Interviewer: The target is an HNH endonuclease from Microthrixaceae, possibly a single domain: MAMETLSEAMTRLERDGYTESVAAHDDGLLHCSGCDAVCDPHDLTIDEVVRFEGDSNPDDEAVLFALNCGEHKSLYAVAFGPDTPPNDVAAVRALTKRHRDG

The starting binder is a nanobody, numbered sequentially along its chain: QVQLVESGGGLVQAGGSLRLSCAASGITSRIFYMAWYRQDPGKQRALVARIFSGGSTNYDDSVKGRFTISRDNAKNTVHLQMNSLKPEDTAVYYCNAQVLGSDSNYWGQGTQVTVSS

Predicted structure:
Amino acid sequence: MAMETLSEAMTRLERDGYTESVAAHDDGLLHCSGCDAVCDPHDLTIDEVVRFEGDSNPDDEAVLFALNCGEHKSLYAVAFGPDTPPNDVAAVRALTKRHRDG
Amino acid sequence: QVQLVESGGGLVQAGGSLRLSCAASGITSRIFYMAWYRQDPGKQRALVARIFSGGSTNYDDSVKGRFTISRDNAKNTVHLQMNSLKPEDTAVYYCNAQVLGSDSNYWGQGTQVTVSS
């Protein structure tokens, strides 16, 4: 029996109500791709973080965040590597910094 | 990259049916959903139907009961069965794939659907 894949996590989280996706923009915010919602990575709840090393590509790293910013439950996925966009790097740092217990 | 190839559009009389198809190729493991949008002249594209990789669906109210979105997981292909077509369904229909990650939104070339009265 294999560990949960990215596809399985997406399906599970979608069924748990995470039906929107967000992308990091130049303004430092996470913008809904299919709606008008905008989420501040400094001011939201991270409900779950799932890390993957790639199902078919073991050198690919990805992280899936299940986010709640007000009434919107959304997914934010970041694929890490030499080509990781600066907006994603900044958003992940903001998410990590805000949600550190410390 | 994800590439989307659409087919099935055309001219049909009111009350008729069409079946649109869209095949995704490329890196498809991160597709969160596939969808059909329509575009009227001078307007933004509007969602018609969406199907998530897990099978859940959403429909615009104007097409509920008439259109059915479905997918074939083995081929990464989605279909839109369009029944009881009306002249107001006339538009360019676009296939869309939402992929998780940056630069996450992919579109087909569009296919014209024309419903004559």

How does it sit?

Designer: Every structure and outcome here is a prediction, not a measurement. In CDR1, F32 rests against target M10, E14, T19, S21 and L75, R30 meets target L6, and the S29 backbone hydrogen-bonds to target S7. In CDR2, F52 covers target E14 and T19, while G54 and S56 bond to target R15 and E14, respectively. In CDR3, L100 lies against target M10, L75 and A77, and S102 bonds to target D88. This design is our initial template.

Interviewer: What does F32I/Q98L do? Beside F32's broad contact, Q98 in CDR3 only grazes target S21 and S33.

Designer: The mutant ranks worse and has no reliable pose. Losing the aromatic ring may matter, but the changes are not separated.

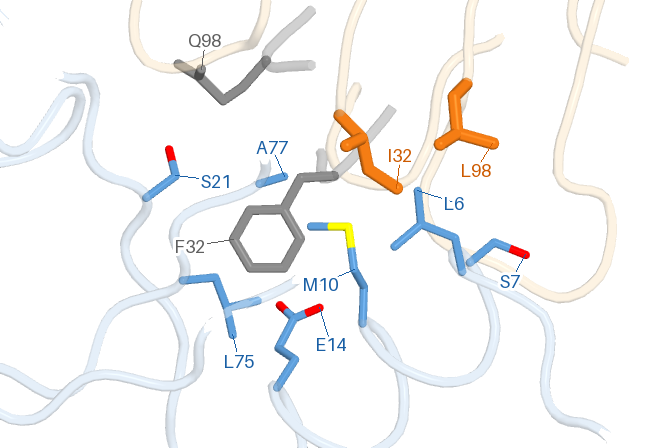
F32I/Q98L near target M10, S21 and L75, with old side chains gray, new ones orange and target residues blue. The close-ups each come from a single predicted structure, whose polar contacts are dashed; the text goes by what most predictions agree on, which may be fewer bonds.

Interviewer: And S53R/S104Y? S53 in CDR2 brushes target T11, and S104 in CDR3 brushes target S33.

Designer: It underperforms in silico, with uncertain placement. Either larger side chain might crowd the interface.

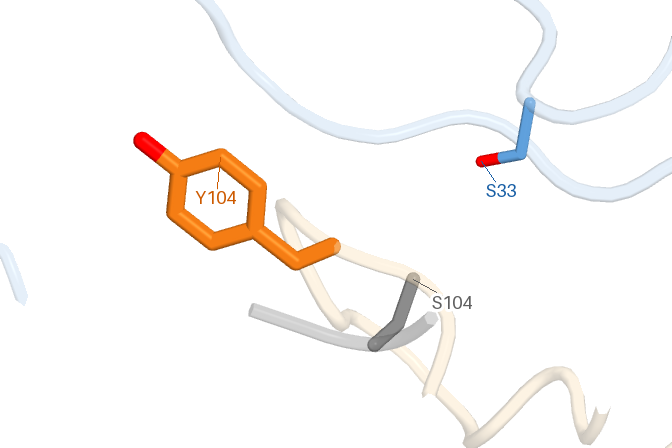
S104Y overlaid on the template pose, near target S33.

Interviewer: F52A/L100M alters the residues covering target E14 and T19, and target M10, L75 and A77.

Designer: Computed binding goes down, and the pose is unresolved. Alanine offers less surface and methionine is more flexible, so either could contribute.

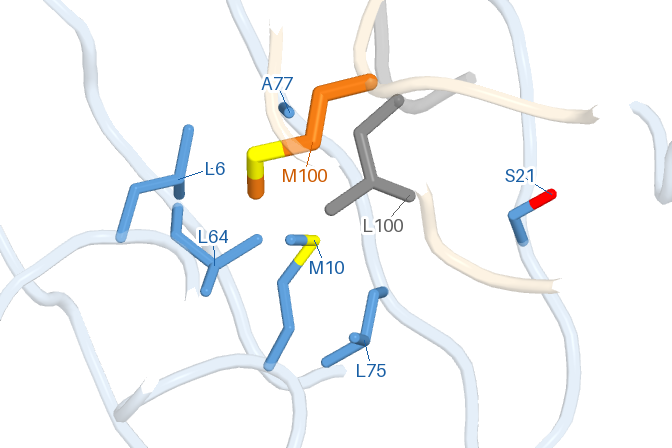
L100M overlaid on the template pose, near target M10, L75 and A77.

Interviewer: What about I31V/S104V? I31 in CDR1 just reaches target M10, as S104 does target S33.

Designer: It ranks about the same, so the template stays. V31 still grazes target M10, while V104 has no lasting contact. Binder N105 gains a hydrogen bond to the target S33 backbone and S102 loses its bond to target D88, perhaps an even trade.

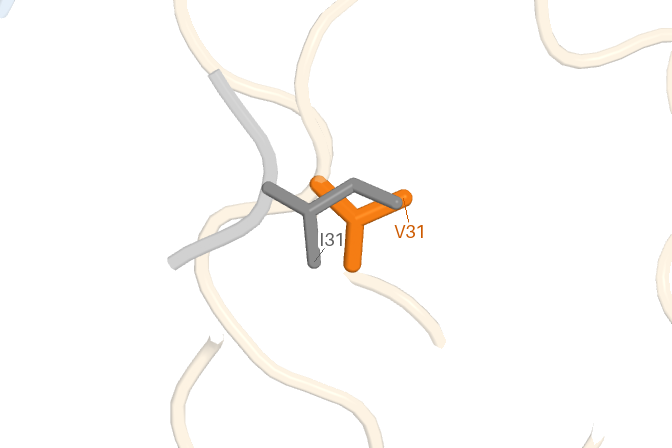
I31V, with no target residue close enough to draw.

Interviewer: R50Q/L100F pairs a CDR2 residue skimming target T19 and E20 with the leucine against target M10, L75 and A77.

Designer: Predicted binding is weaker, without a dependable pose. Removing a positive charge near target E20 could hurt, as could the bulkier ring.

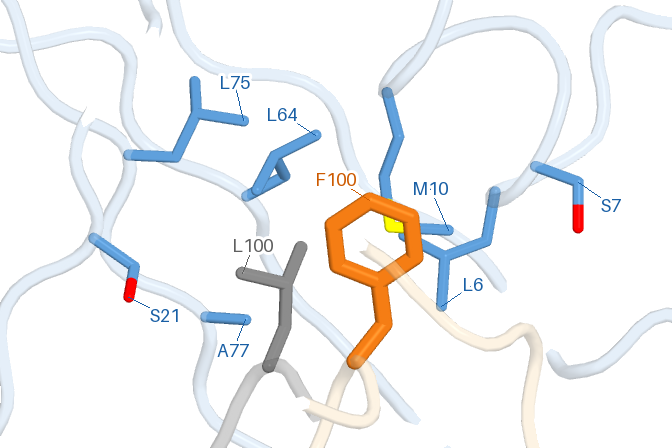
L100F overlaid on the template pose, near target M10, L64 and L75.

Interviewer: What happens with F52L, at the ring over target E14 and T19?

Designer: It outperforms the template in silico and replaces it. Leucine keeps both contacts. Binder R50 gains a hydrogen bond to the target T19 backbone, S53 to target T11, and the G54 backbone to target E14, while S102 loses its bond to target D88. The smaller hydrophobic side chain probably lets CDR2 settle closer.

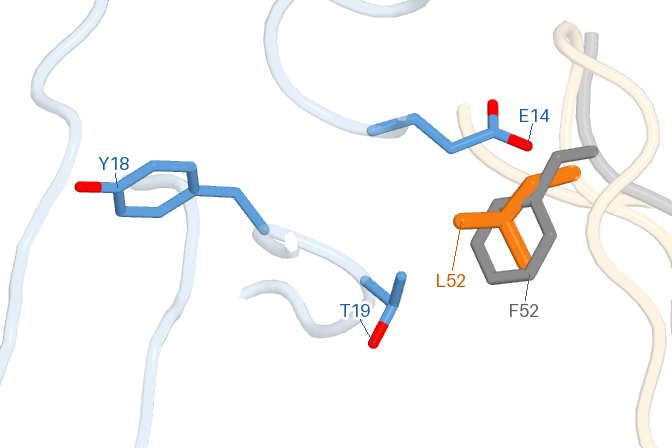
F52L beside target E14, Y18 and T19.

Interviewer: On that template, S53 bonds to target T11, and L100 touches target M10 and A77. How does S53R/L100I fare?

Designer: Far worse in the ranking, with no trustworthy pose. Arginine may disrupt the serine's bond, though this pair cannot assign blame.

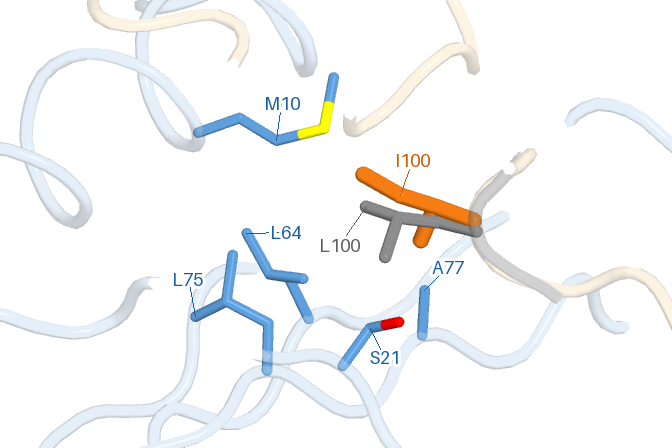
L100I overlaid on the template pose, near target M10, L75 and A77.

Interviewer: N105M changes a CDR3 residue with no consistent target contact.

Designer: Computed binding drops sharply, and placement becomes uncertain. The contacts don't explain it; asparagine might support the loop's shape.

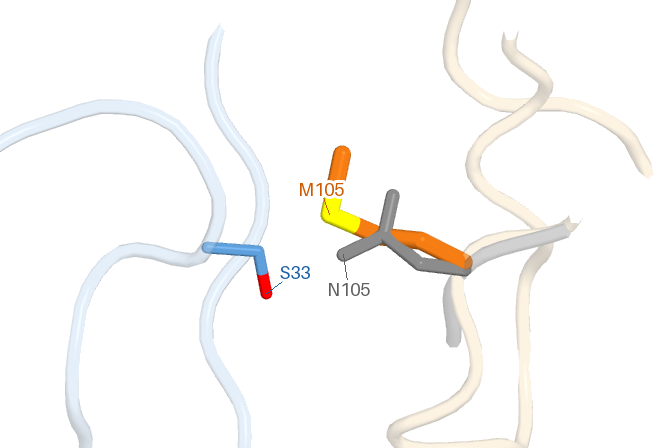
N105M overlaid on the template pose, near target S33.

Interviewer: And S53R/N105M, combining that change with one at the serine bonded to target T11?

Designer: It ranks far worse and finds no settled pose. N105M alone already does that, so arginine's share is unclear.

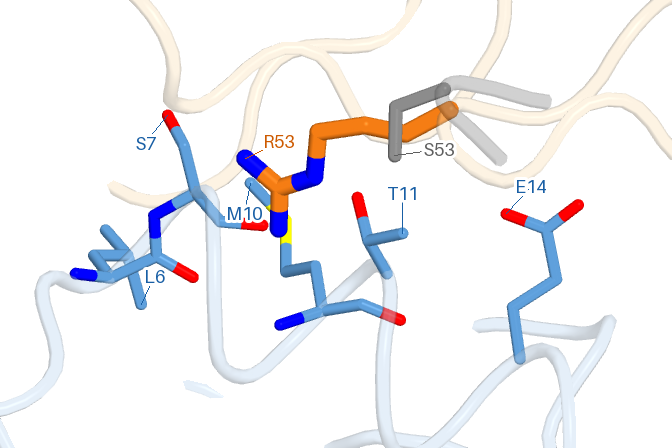
S53R overlaid on the template pose, near target S7, T11 and E14.

Interviewer: S53R/Q98N changes the same serine and shortens the glutamine grazing target S21 and S33.

Designer: Predicted binding is much weaker, and the pose is doubtful. Arginine is a recurring suspect, but Q98N could contribute.

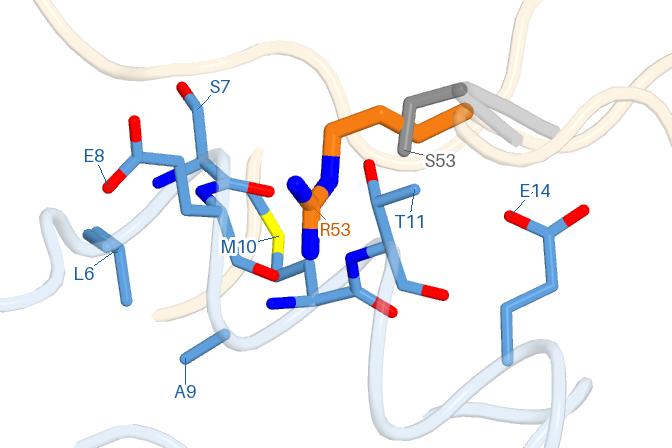
S53R overlaid on the template pose, beside the target helix from L6 to E14.

Interviewer: What about Y33W in CDR1, where tyrosine lightly touches target G34?

Designer: It underperforms badly in silico, with no clear placement. Tryptophan may be too large, or the tyrosine hydroxyl may matter.

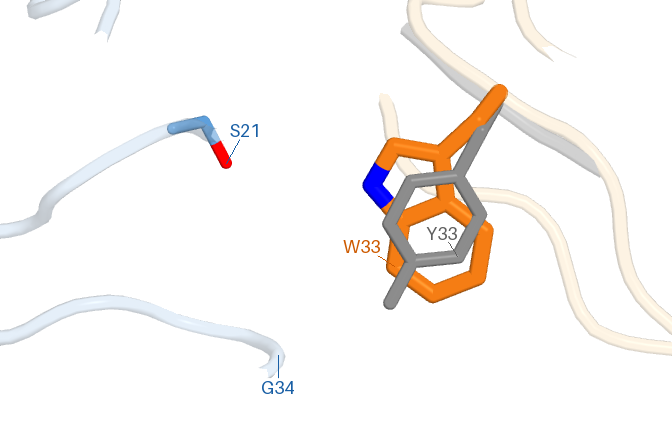
Y33W overlaid on the template pose, near target S21 and G34.

Interviewer: And S53R alone, replacing the partner of target T11?

Designer: It ranks far worse, again without a reliable pose. This change is therefore sufficient for the loss. A long, charged side chain probably fits poorly where serine sits against the target helix.

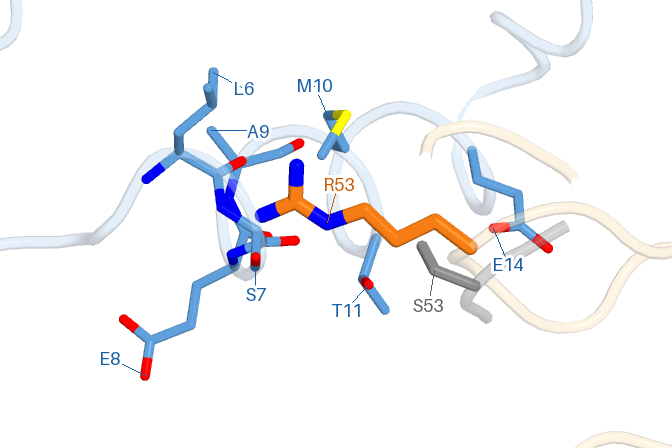
S53R overlaid on the template pose, near target M10, T11 and E14.

Interviewer: F32I alone? The ring now lies against target T19, E20, S21 and L75.

Designer: Computed binding falls steeply, leaving the pose undetermined. Branched isoleucine probably cannot cover this strand surface as a flat ring does.

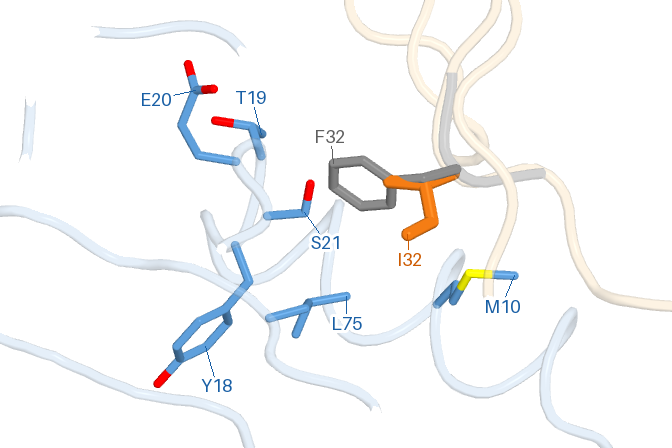
F32I overlaid on the template pose, near target T19, E20, S21 and L75.

Interviewer: How about T28I/L100I? T28 in CDR1 has no steady contact, and L100 meets target M10 and A77.

Designer: Predicted binding is much stronger, and this becomes the template. I28 still makes no lasting contact. I100 touches target M10, L75 and A77, and the binder G101 backbone gains a hydrogen bond to target S21. Isoleucine may suit that hydrophobic patch, but neither change is isolated. The earlier S53R/L100I loss could reflect arginine alone.

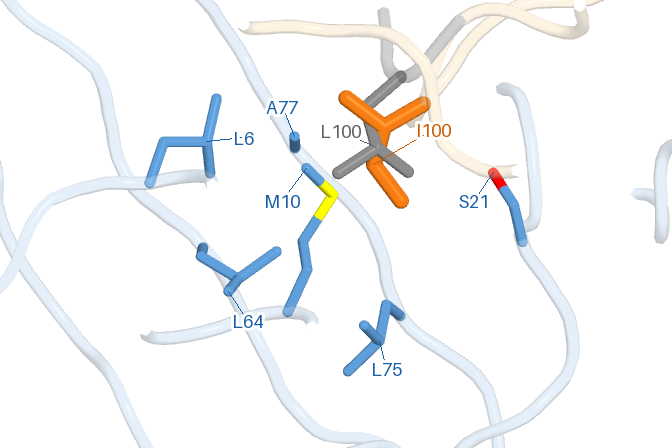
L100I among target M10, L64, L75 and A77.

Interviewer: L52F restores the ring where leucine covers target E14 and T19.

Designer: That ranks worse. The nanobody adopts a different pose, with F52 against target L6, A62, A77, V78 and A79. This fits the idea that leucine better suits the snug CDR2 arrangement.

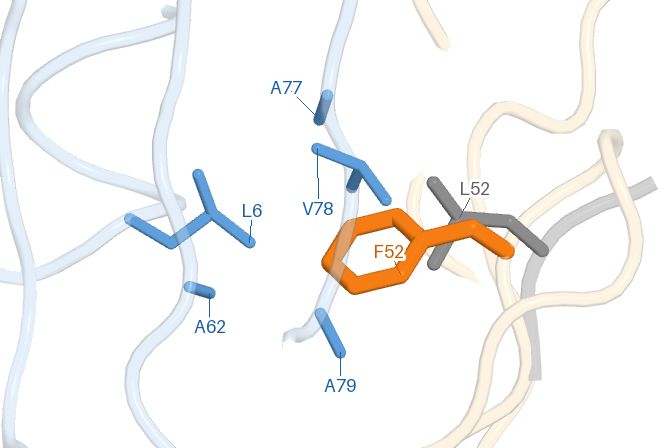
L52F with the old binder laid onto the new pose, near target L6, A62 and A77 to A79.

Interviewer: G55A adds a methyl in CDR2, where the backbone bonds to target E14.

Designer: Computed binding is essentially unchanged, and the template stays. The bond persists, presumably because it needs no side chain, and binder R30 gains contact with target L6.

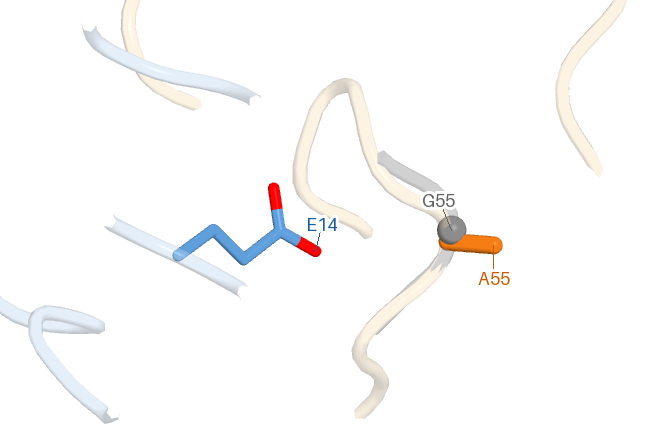
G55A beside target E14.

Interviewer: And F32Y/I100S? F32 rests on target T19, E20 and S21, and I100 on target M10, L75 and A77.

Designer: It ranks far worse, with no credible pose. Both changes add polarity. Serine probably leaves the hydrophobic patch uncovered, though tyrosine's effect is not separated.

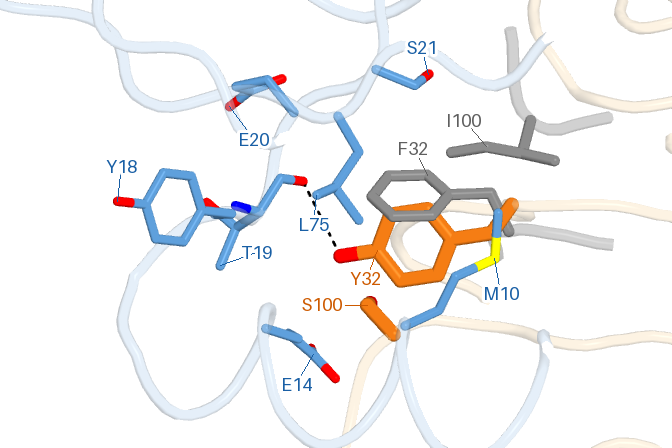
F32Y/I100S near target M10, T19, S21 and L75.

Interviewer: Which design comes out best?

Designer: The one carrying T28I/F52L/L100I. It ranks far better than the start, with moderate confidence in its predicted interface: QVQLVESGGGLVQAGGSLRLSCAASGIISRIFYMAWYRQDPGKQRALVARILSGGSTNYDDSVKGRFTISRDNAKNTVHLQMNSLKPEDTAVYYCNAQVIGSDSNYWGQGTQVTVSS

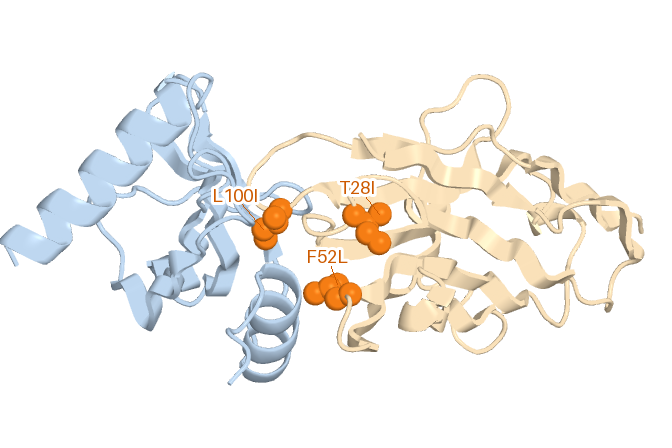
The final complex, with target pale blue, binder pale orange and changed side chains as orange spheres.

Interviewer: What does this target want from a binder?

Designer: The predictions favor hydrophobic contacts surrounded by hydrogen bonds. That means phenylalanine at binder position 32 over target T19 to S21, leucine at 52 against target E14 and T19, and isoleucine at 100 on target M10, L75 and A77, the last favored together with I28.

Around them, binder R50 bonds to the target T19 backbone and forms a salt bridge with target E20, small S53 bonds to target T11, and binder G54 to S56 hold target E14. Binder S29, G101, S102 and D103 bond to target S7, S21, S33 and H25, respectively.

The predictions disfavor F32I, Y33W, S53R, N105M and restoring F52. Methionine, phenylalanine and serine at binder position 100 fare poorly too, though only in pairs. Even residues with little target contact may tolerate change badly.